# Tuning a minibinder against a bacterial ferredoxin

The target is the ferredoxin component of a bacterial isoprene monooxygenase: MADGQDNDFVDLISEDELWNDEMESFDVGDDEVLLMKVNGEVRAYDGICPHQSISLIEGEFDNGVLTCRAHEWQFDALTGAGINPRDTCLIRHDVRIVDGVIQVRLKSPAQAQH

The starting binder has 89 residues: QLRLFNEATLDRYVEHAMKKFRRRAERHKLPNFDREEVEQEIREFVIREFEKFERRNPPIDEDLFQRRFTRNSRRFLRDLFRRELLRNR

The two are predicted to dock like this:
Amino acid sequence: MADGQDNDFVDLISEDELWNDEMESFDVGDDEVLLMKVNGEVRAYDGICPHQSISLIEGEFDNGVLTCRAHEWQFDALTGAGINPRDTCLIRHDVRIVDGVIQVRLKSPAQAQH
Amino acid sequence: QLRLFNEATLDRYVEHAMKKFRRRAERHKLPNFDREEVEQEIREFVIREFEKFERRNPPIDEDLFQRRFTRNSRRFLRDLFRRELLRNR
């Protein structure tokens, strides 16, 4: 298919380069994207902690829990939902795998809140 | 035991960690680092992680090792990258 189809998805890496329980950061345009694999499922989030403007890649990721380095805010890596505090969430981007390549499509903060 | 830490397995983990380091270097526009020095430090790290794992988990479970490796290598690679940033301005 020609230009226009799937043009808003951007290639990141091959899926076999992202092991389970790993995370990796990418620049997509002006945005930082955090790519994670949890229980074999790939997730993409905005890479900046919603509390402080610090990269989530600098934090910890263990047993499905992402912990921001600054104030140890915790998020469920599979859903993006806040665990501590629970009234926040990560901005989740669309992700898909095509021909073994992980692709992401960014959502604006307003579009990603639900 | 010997299957996990044979030369081929060692090379796989070193290659994976090298790819992560290089990807971060490209993202932050750090093109000039001593590749051989970085790879040697990564190789030494992988060997240490295997030796620690064997002491605590005599029956080899590669899935468990890989999970611990991904956690521990993240901090190691972050620190290694930070040092190279400081060296290269």

The site is rich in acidic residues, including the target's E17, D21, E22, E24, D27, E32, E58 and E60, with nonpolar surface supplied by I13, W19, M23 and F26. The binder meets it with helices 1 and 3, which present lysines and arginines along with several aromatic rings.

All structures and outcomes here come from computation, not from experiment. Each design makes two substitutions in the best sequence so far, called the working design, and is compared with it.

## 1. R27K + F69Y

With R27K + F69Y, the binder's predicted hold on the target is neither tighter nor looser. On helix 1, lysine keeps arginine's salt bridges to target D27 and E32 and its hydrogen bond to S25, losing the contact with F26. On helix 3, tyrosine rests against target W19 as phenylalanine does. Both largely preserve the original chemistry, and the starting sequence remains the working design.

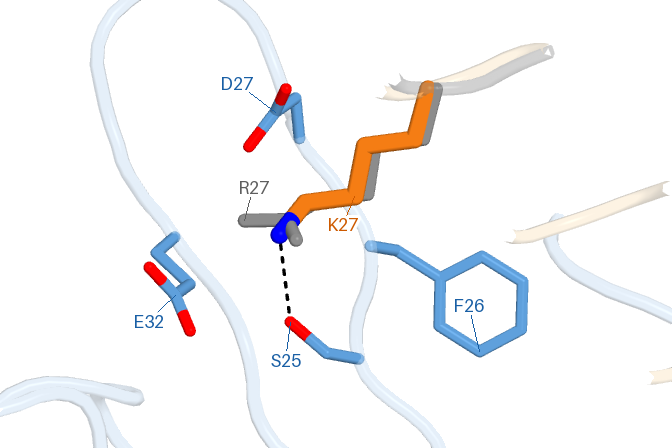
R27K beside target S25, F26, D27 and E32, with the old side chain gray, the new one orange and target residues blue. The close-ups each come from a single predicted structure, whose polar contacts are dashed; the description keeps to bonds found in a majority of the models.

## 2. Y13M + H16Q

Following Y13M + H16Q, the binder is predicted to bind far more weakly. Both original helix 1 rings lie against target W19, and binder H16 also hydrogen bonds to target E22. The variant cannot be placed reliably, so its contacts are unknown, but flexible side chains may be poor replacements for these rings.

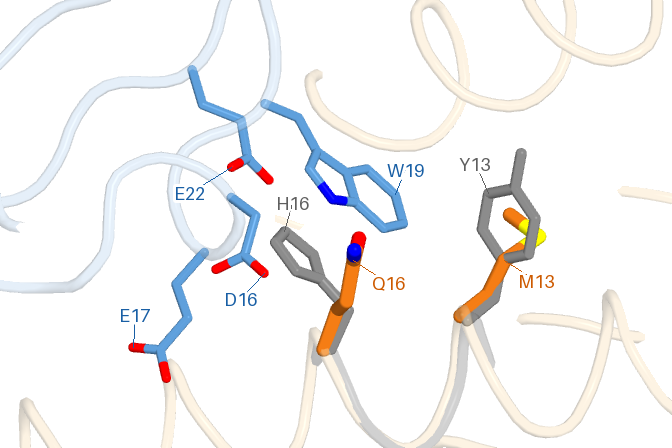
Y13M + H16Q overlaid on the earlier pose, near target D16, E17, W19 and E22.

## 3. R67M + F69L

The modelled interface for R67M + F69L is much worse than the working design's. Position 67, on helix 3, only grazes target D21 before and after. Leucine at 69 loses the contact with target W19, and the salt bridges from binder K20 and R78 to target E24 and E58 disappear. The missing ring is a plausible cause, though it is not tested alone.

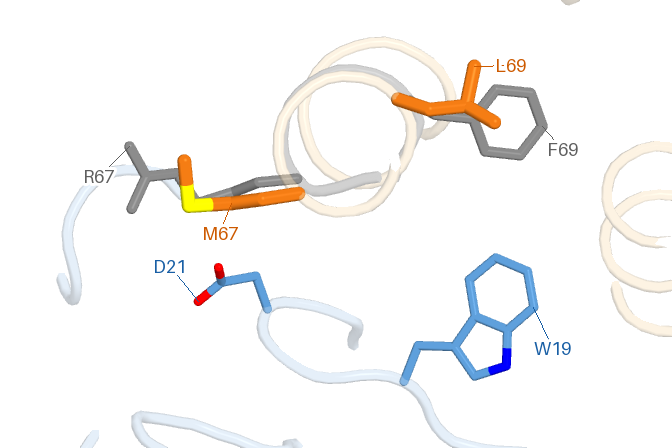
R67M + F69L with target W19 and D21.

## 4. R23N + R67Y

R23N + R67Y loosens the predicted hold. Binder R23, on helix 1, bridges target E17 and E24 while lying against I13 and F26. The shorter, neutral asparagine hydrogen bonds to target E24 and the S25 backbone instead. Binder Y67 gains a hydrogen bond to target D62, and binder R24 pairs with target E24, but these gains apparently cannot replace the arginine's reach and charge.

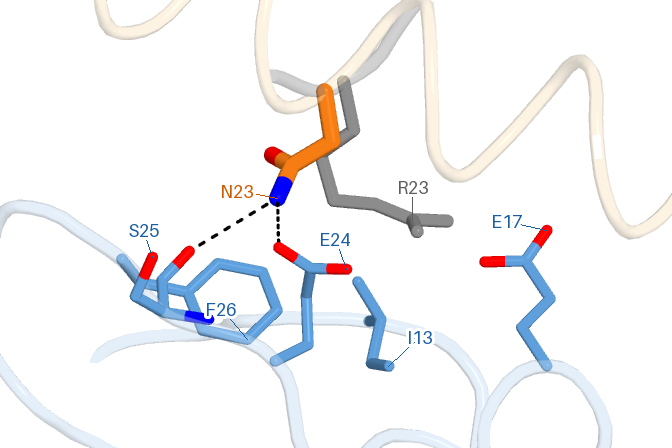
R23N among target I13, E17, E24, S25 and F26.

## 5. Y13I + R67F

After Y13I + R67F, binding is expected to be much weaker. Isoleucine still touches target W19, and phenylalanine settles against target D21. However, binder F69 loses W19, and binder K20 loses its bonds to target E24 and the M23 backbone. Either substitution may disturb how the neighbouring side chains sit.

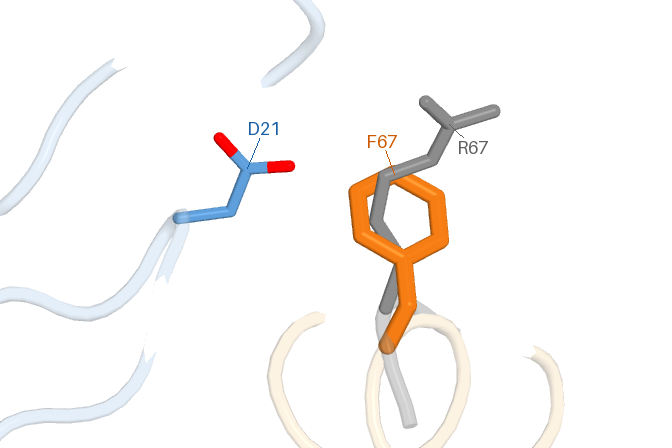
R67F next to target D21.

## 6. R23V + R27W

The computed interface for R23V + R27W is far poorer than the working design's, and no dependable binding arrangement emerges. The two original arginines form salt bridges to target E17, E24, D27 and E32. Valine and tryptophan cannot balance those charges, which probably explains the loss.

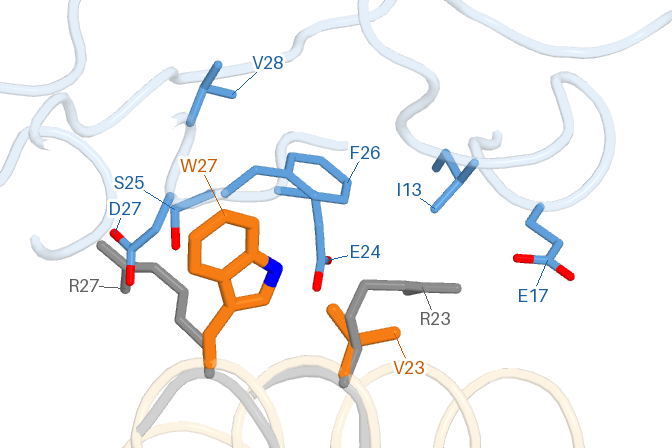
R23V + R27W overlaid on the earlier pose, near target I13, E17, E24, F26 and D27.

## 7. H16F + R27E

With H16F + R27E, the predicted hold is much looser and the binder's placement is uncertain. Phenylalanine keeps a ring at position 16 but cannot make histidine's hydrogen bond to target E22. Glutamate at 27 would face target D27 and E32 with a like charge. Either could be costly.

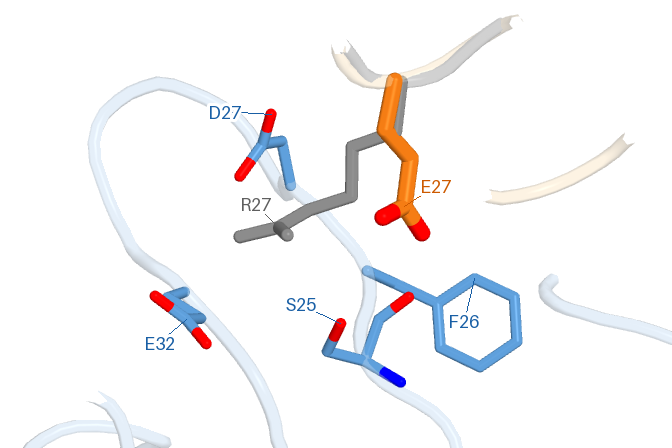
R27E overlaid on the earlier pose, beside target S25, F26, D27 and E32.

## 8. K20E + R78L

Following K20E + R78L, the binder is predicted to bind more weakly. Position 20, on helix 1, trades a salt bridge for a negative charge close to target E22 and E24. On helix 3, leucine gives up arginine's bonds to target E58 and the G59 backbone and only brushes I57. Binder R74 gains hydrogen bonds to that stretch of backbone, seemingly too little to offset the poorer charge match.

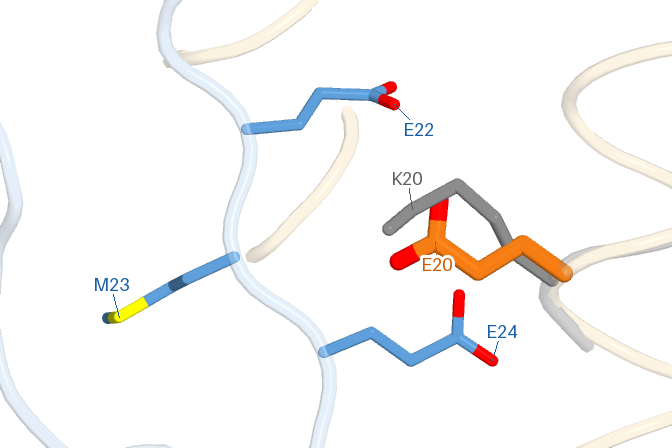
K20E facing target E22, M23 and E24.

## 9. K20L + Q66F

The modelled interface for K20L + Q66F falls far below the working design's. Leucine cannot reproduce lysine's bonds to target E24 and the M23 backbone. Phenylalanine replaces a helix 3 glutamine that lies against target W19. Without a trustworthy model of the complex, the effects of lost charge and added bulk remain conjecture.

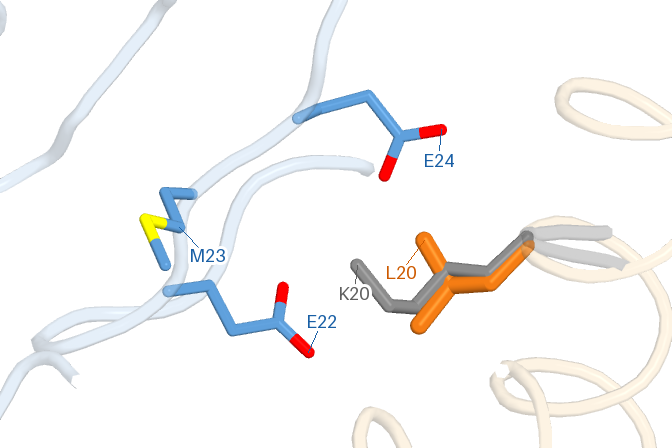
K20L overlaid on the earlier pose, near target E22, M23 and E24.

## 10. H16Y + R27H

H16Y + R27H greatly loosens the predicted hold and leaves the binding position unresolved. Tyrosine may be too large for histidine's place beside target W19 and E22. At position 27, histidine is shorter than arginine and mostly uncharged, making it a less likely partner for target D27 and E32.

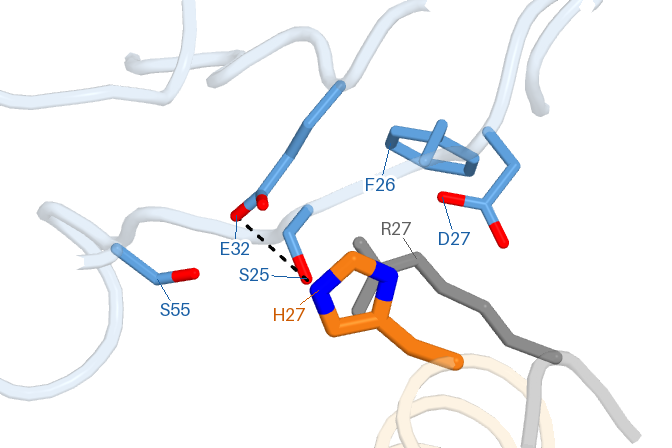
R27H with target S25, F26, D27, E32 and S55.

## 11. R24E + R74L

After R24E + R74L, the binder is expected to bind more strongly. Binder position 24, on helix 1, has no lasting target contact in either form. On helix 3, L74 keeps arginine's contact with target M23 but drops its hydrogen bond to the D21 backbone, which binder T70 now supplies. Binder R71 also reaches target D62, while binder K20 loses its salt bridge to target E24 and binder R27 loses some contacts.

Leucine plausibly suits the nonpolar methionine, although the two substitutions cannot be separated. Both enter the working design.

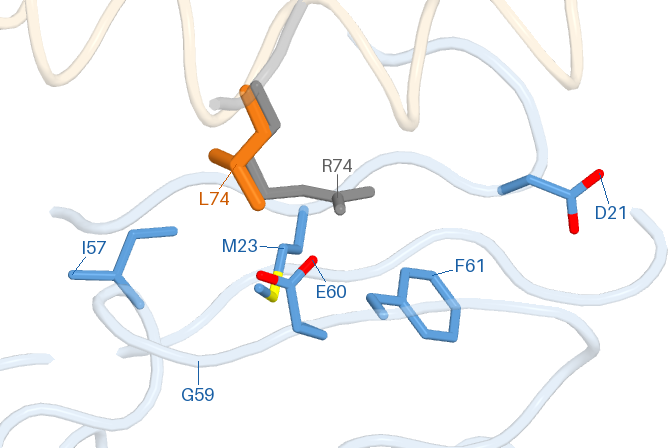
R74L among target D21, M23, I57, G59, E60 and F61.

## 12. K19E + R27I

The computed interface for K19E + R27I is much worse than the new working design's, with no reliable placement. Glutamate reverses the helix 1 charge that pairs with target E17, and isoleucine removes the one that pairs with target D27 and E32. The helix probably loses much of its attraction to the site.

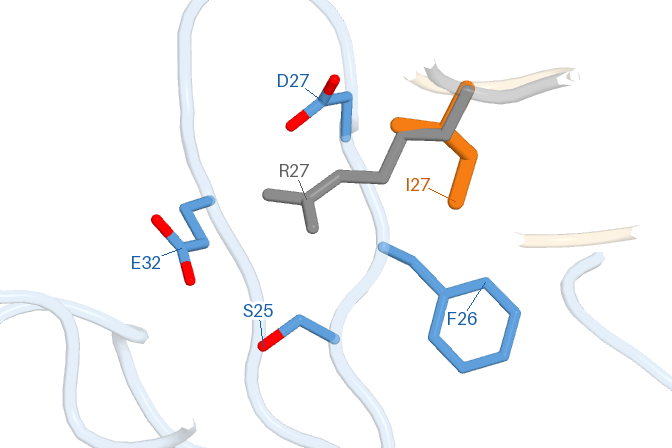
R27I overlaid on the earlier pose, beside target S25, F26, D27 and E32.

## 13. K20H + R75S

With K20H + R75S, the predicted hold is looser. In the working design, K20 forms a salt bridge to target E22, whereas histidine only rests against target E24. Serine at 75, on helix 3, loses the bridge to target E60, and binder T70 loses its hydrogen bond too. Removing positive charges from beside target acids is the likely cost.

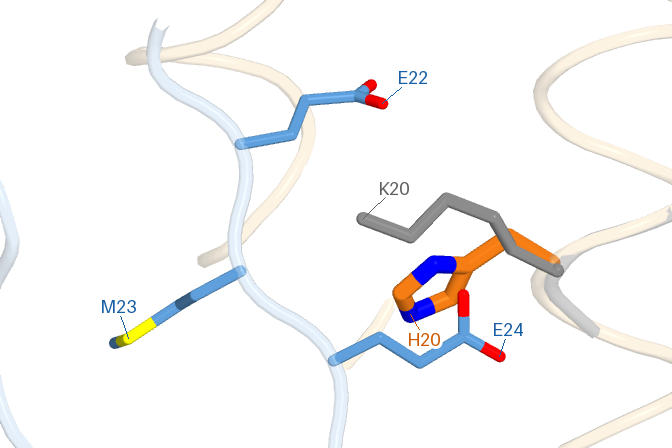
K20H next to target E22, M23 and E24.

## 14. R48E + T70V

Following R48E + T70V, binding is predicted to be stronger. Valine, similar in size to threonine, gives up the hydrogen bond to target D21 but nestles against that residue as well as W19 and E22. A nonpolar side chain may fit better beside the tryptophan. Position 48, on helix 2, makes no persistent target contact, so contacts cannot explain any contribution from it. Both substitutions are carried forward.

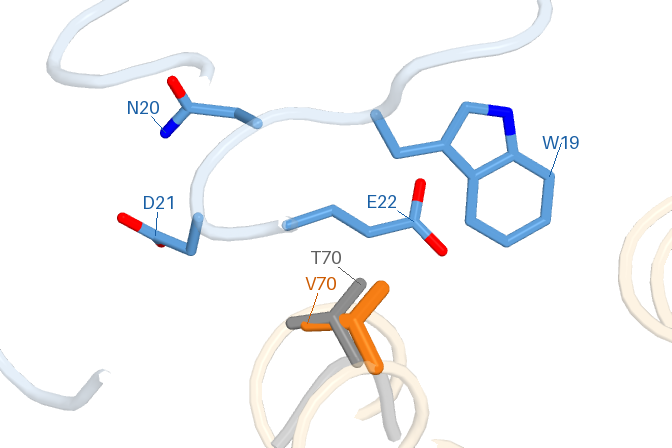
T70V against target W19, N20, D21 and E22.

## 15. Y13R + R71T

The modelled interface for Y13R + R71T is far worse than the working design's, and the binder sits differently. Arginine at 13 loses tyrosine's contact with target W19. Position 71, on helix 3, loses its salt bridge to target D62, and the threonine touches target E17 instead. Losing either anchor, or both, may let the binder shift.

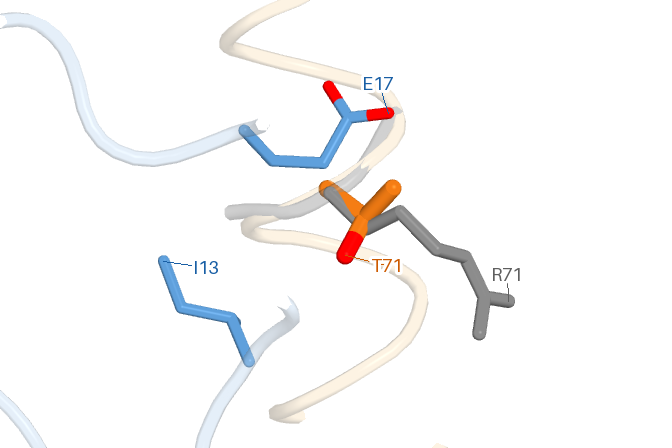
R71T near target I13 and E17, with the old binder overlaid on the new pose.

## 16. R67Y + N72D

R67Y + N72D leaves the predicted hold about the same. Tyrosine keeps the contact with target D21 and adds hydrogen bonds to D62 and the N63 backbone. Position 72, also on helix 3, has no stable target contact before or after. Extra hydrogen bonds do not guarantee a gain, and neither substitution is kept.

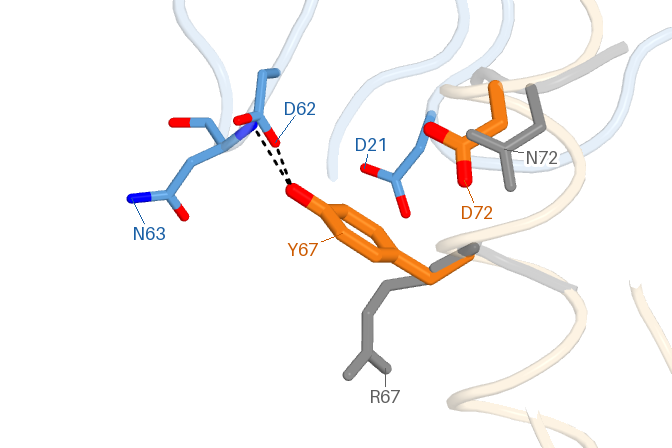
R67Y + N72D with target D21, D62 and N63.

## The final design

The best design carries R24E + R48E + T70V + R74L. Its interface is confidently modelled and predicted to be far better than the starting one.

Final sequence: QLRLFNEATLDRYVEHAMKKFRREAERHKLPNFDREEVEQEIREFVIEEFEKFERRNPPIDEDLFQRRFVRNSLRFLRDLFRRELLRNR

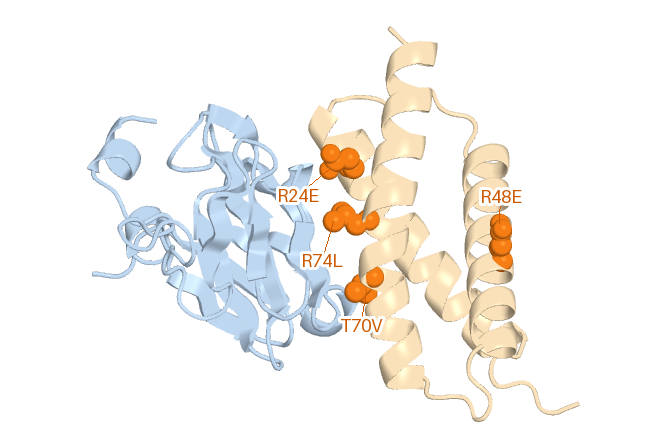
The final complex, with the target pale blue, the binder pale orange and the side chains of R24E, R48E, T70V and R74L as orange spheres.

## What this target wants

Because the substitutions come in pairs, preferences at single positions are inferences. The predictions favor long, positive side chains along binder helix 1: K19, K20, R23 and R27, facing target E17, E22, E24, D27 and E32. Lysine appears acceptable at 27, but every design that neutralizes or reverses one of these charges fares worse. On helix 3, binder R71 and R78 extend the interface to target D62 and the region around E58.

Around target W19, the predictions favor keeping binder Y13, H16 and Q66, with an aromatic ring at 69. Histidine combines a compact ring with a hydrogen bond to target E22, and no design replacing it holds up. Modest nonpolar side chains appear to suit the middle of helix 3, with V70 beside target W19 and L74 against target M23.

Acidic residues are tolerated at binder positions 24, 48 and 72, which lack steady target contacts. The changes to avoid are those that put negative charge opposite the target's acids, remove their salt-bridge partners, or strip the rings from around W19.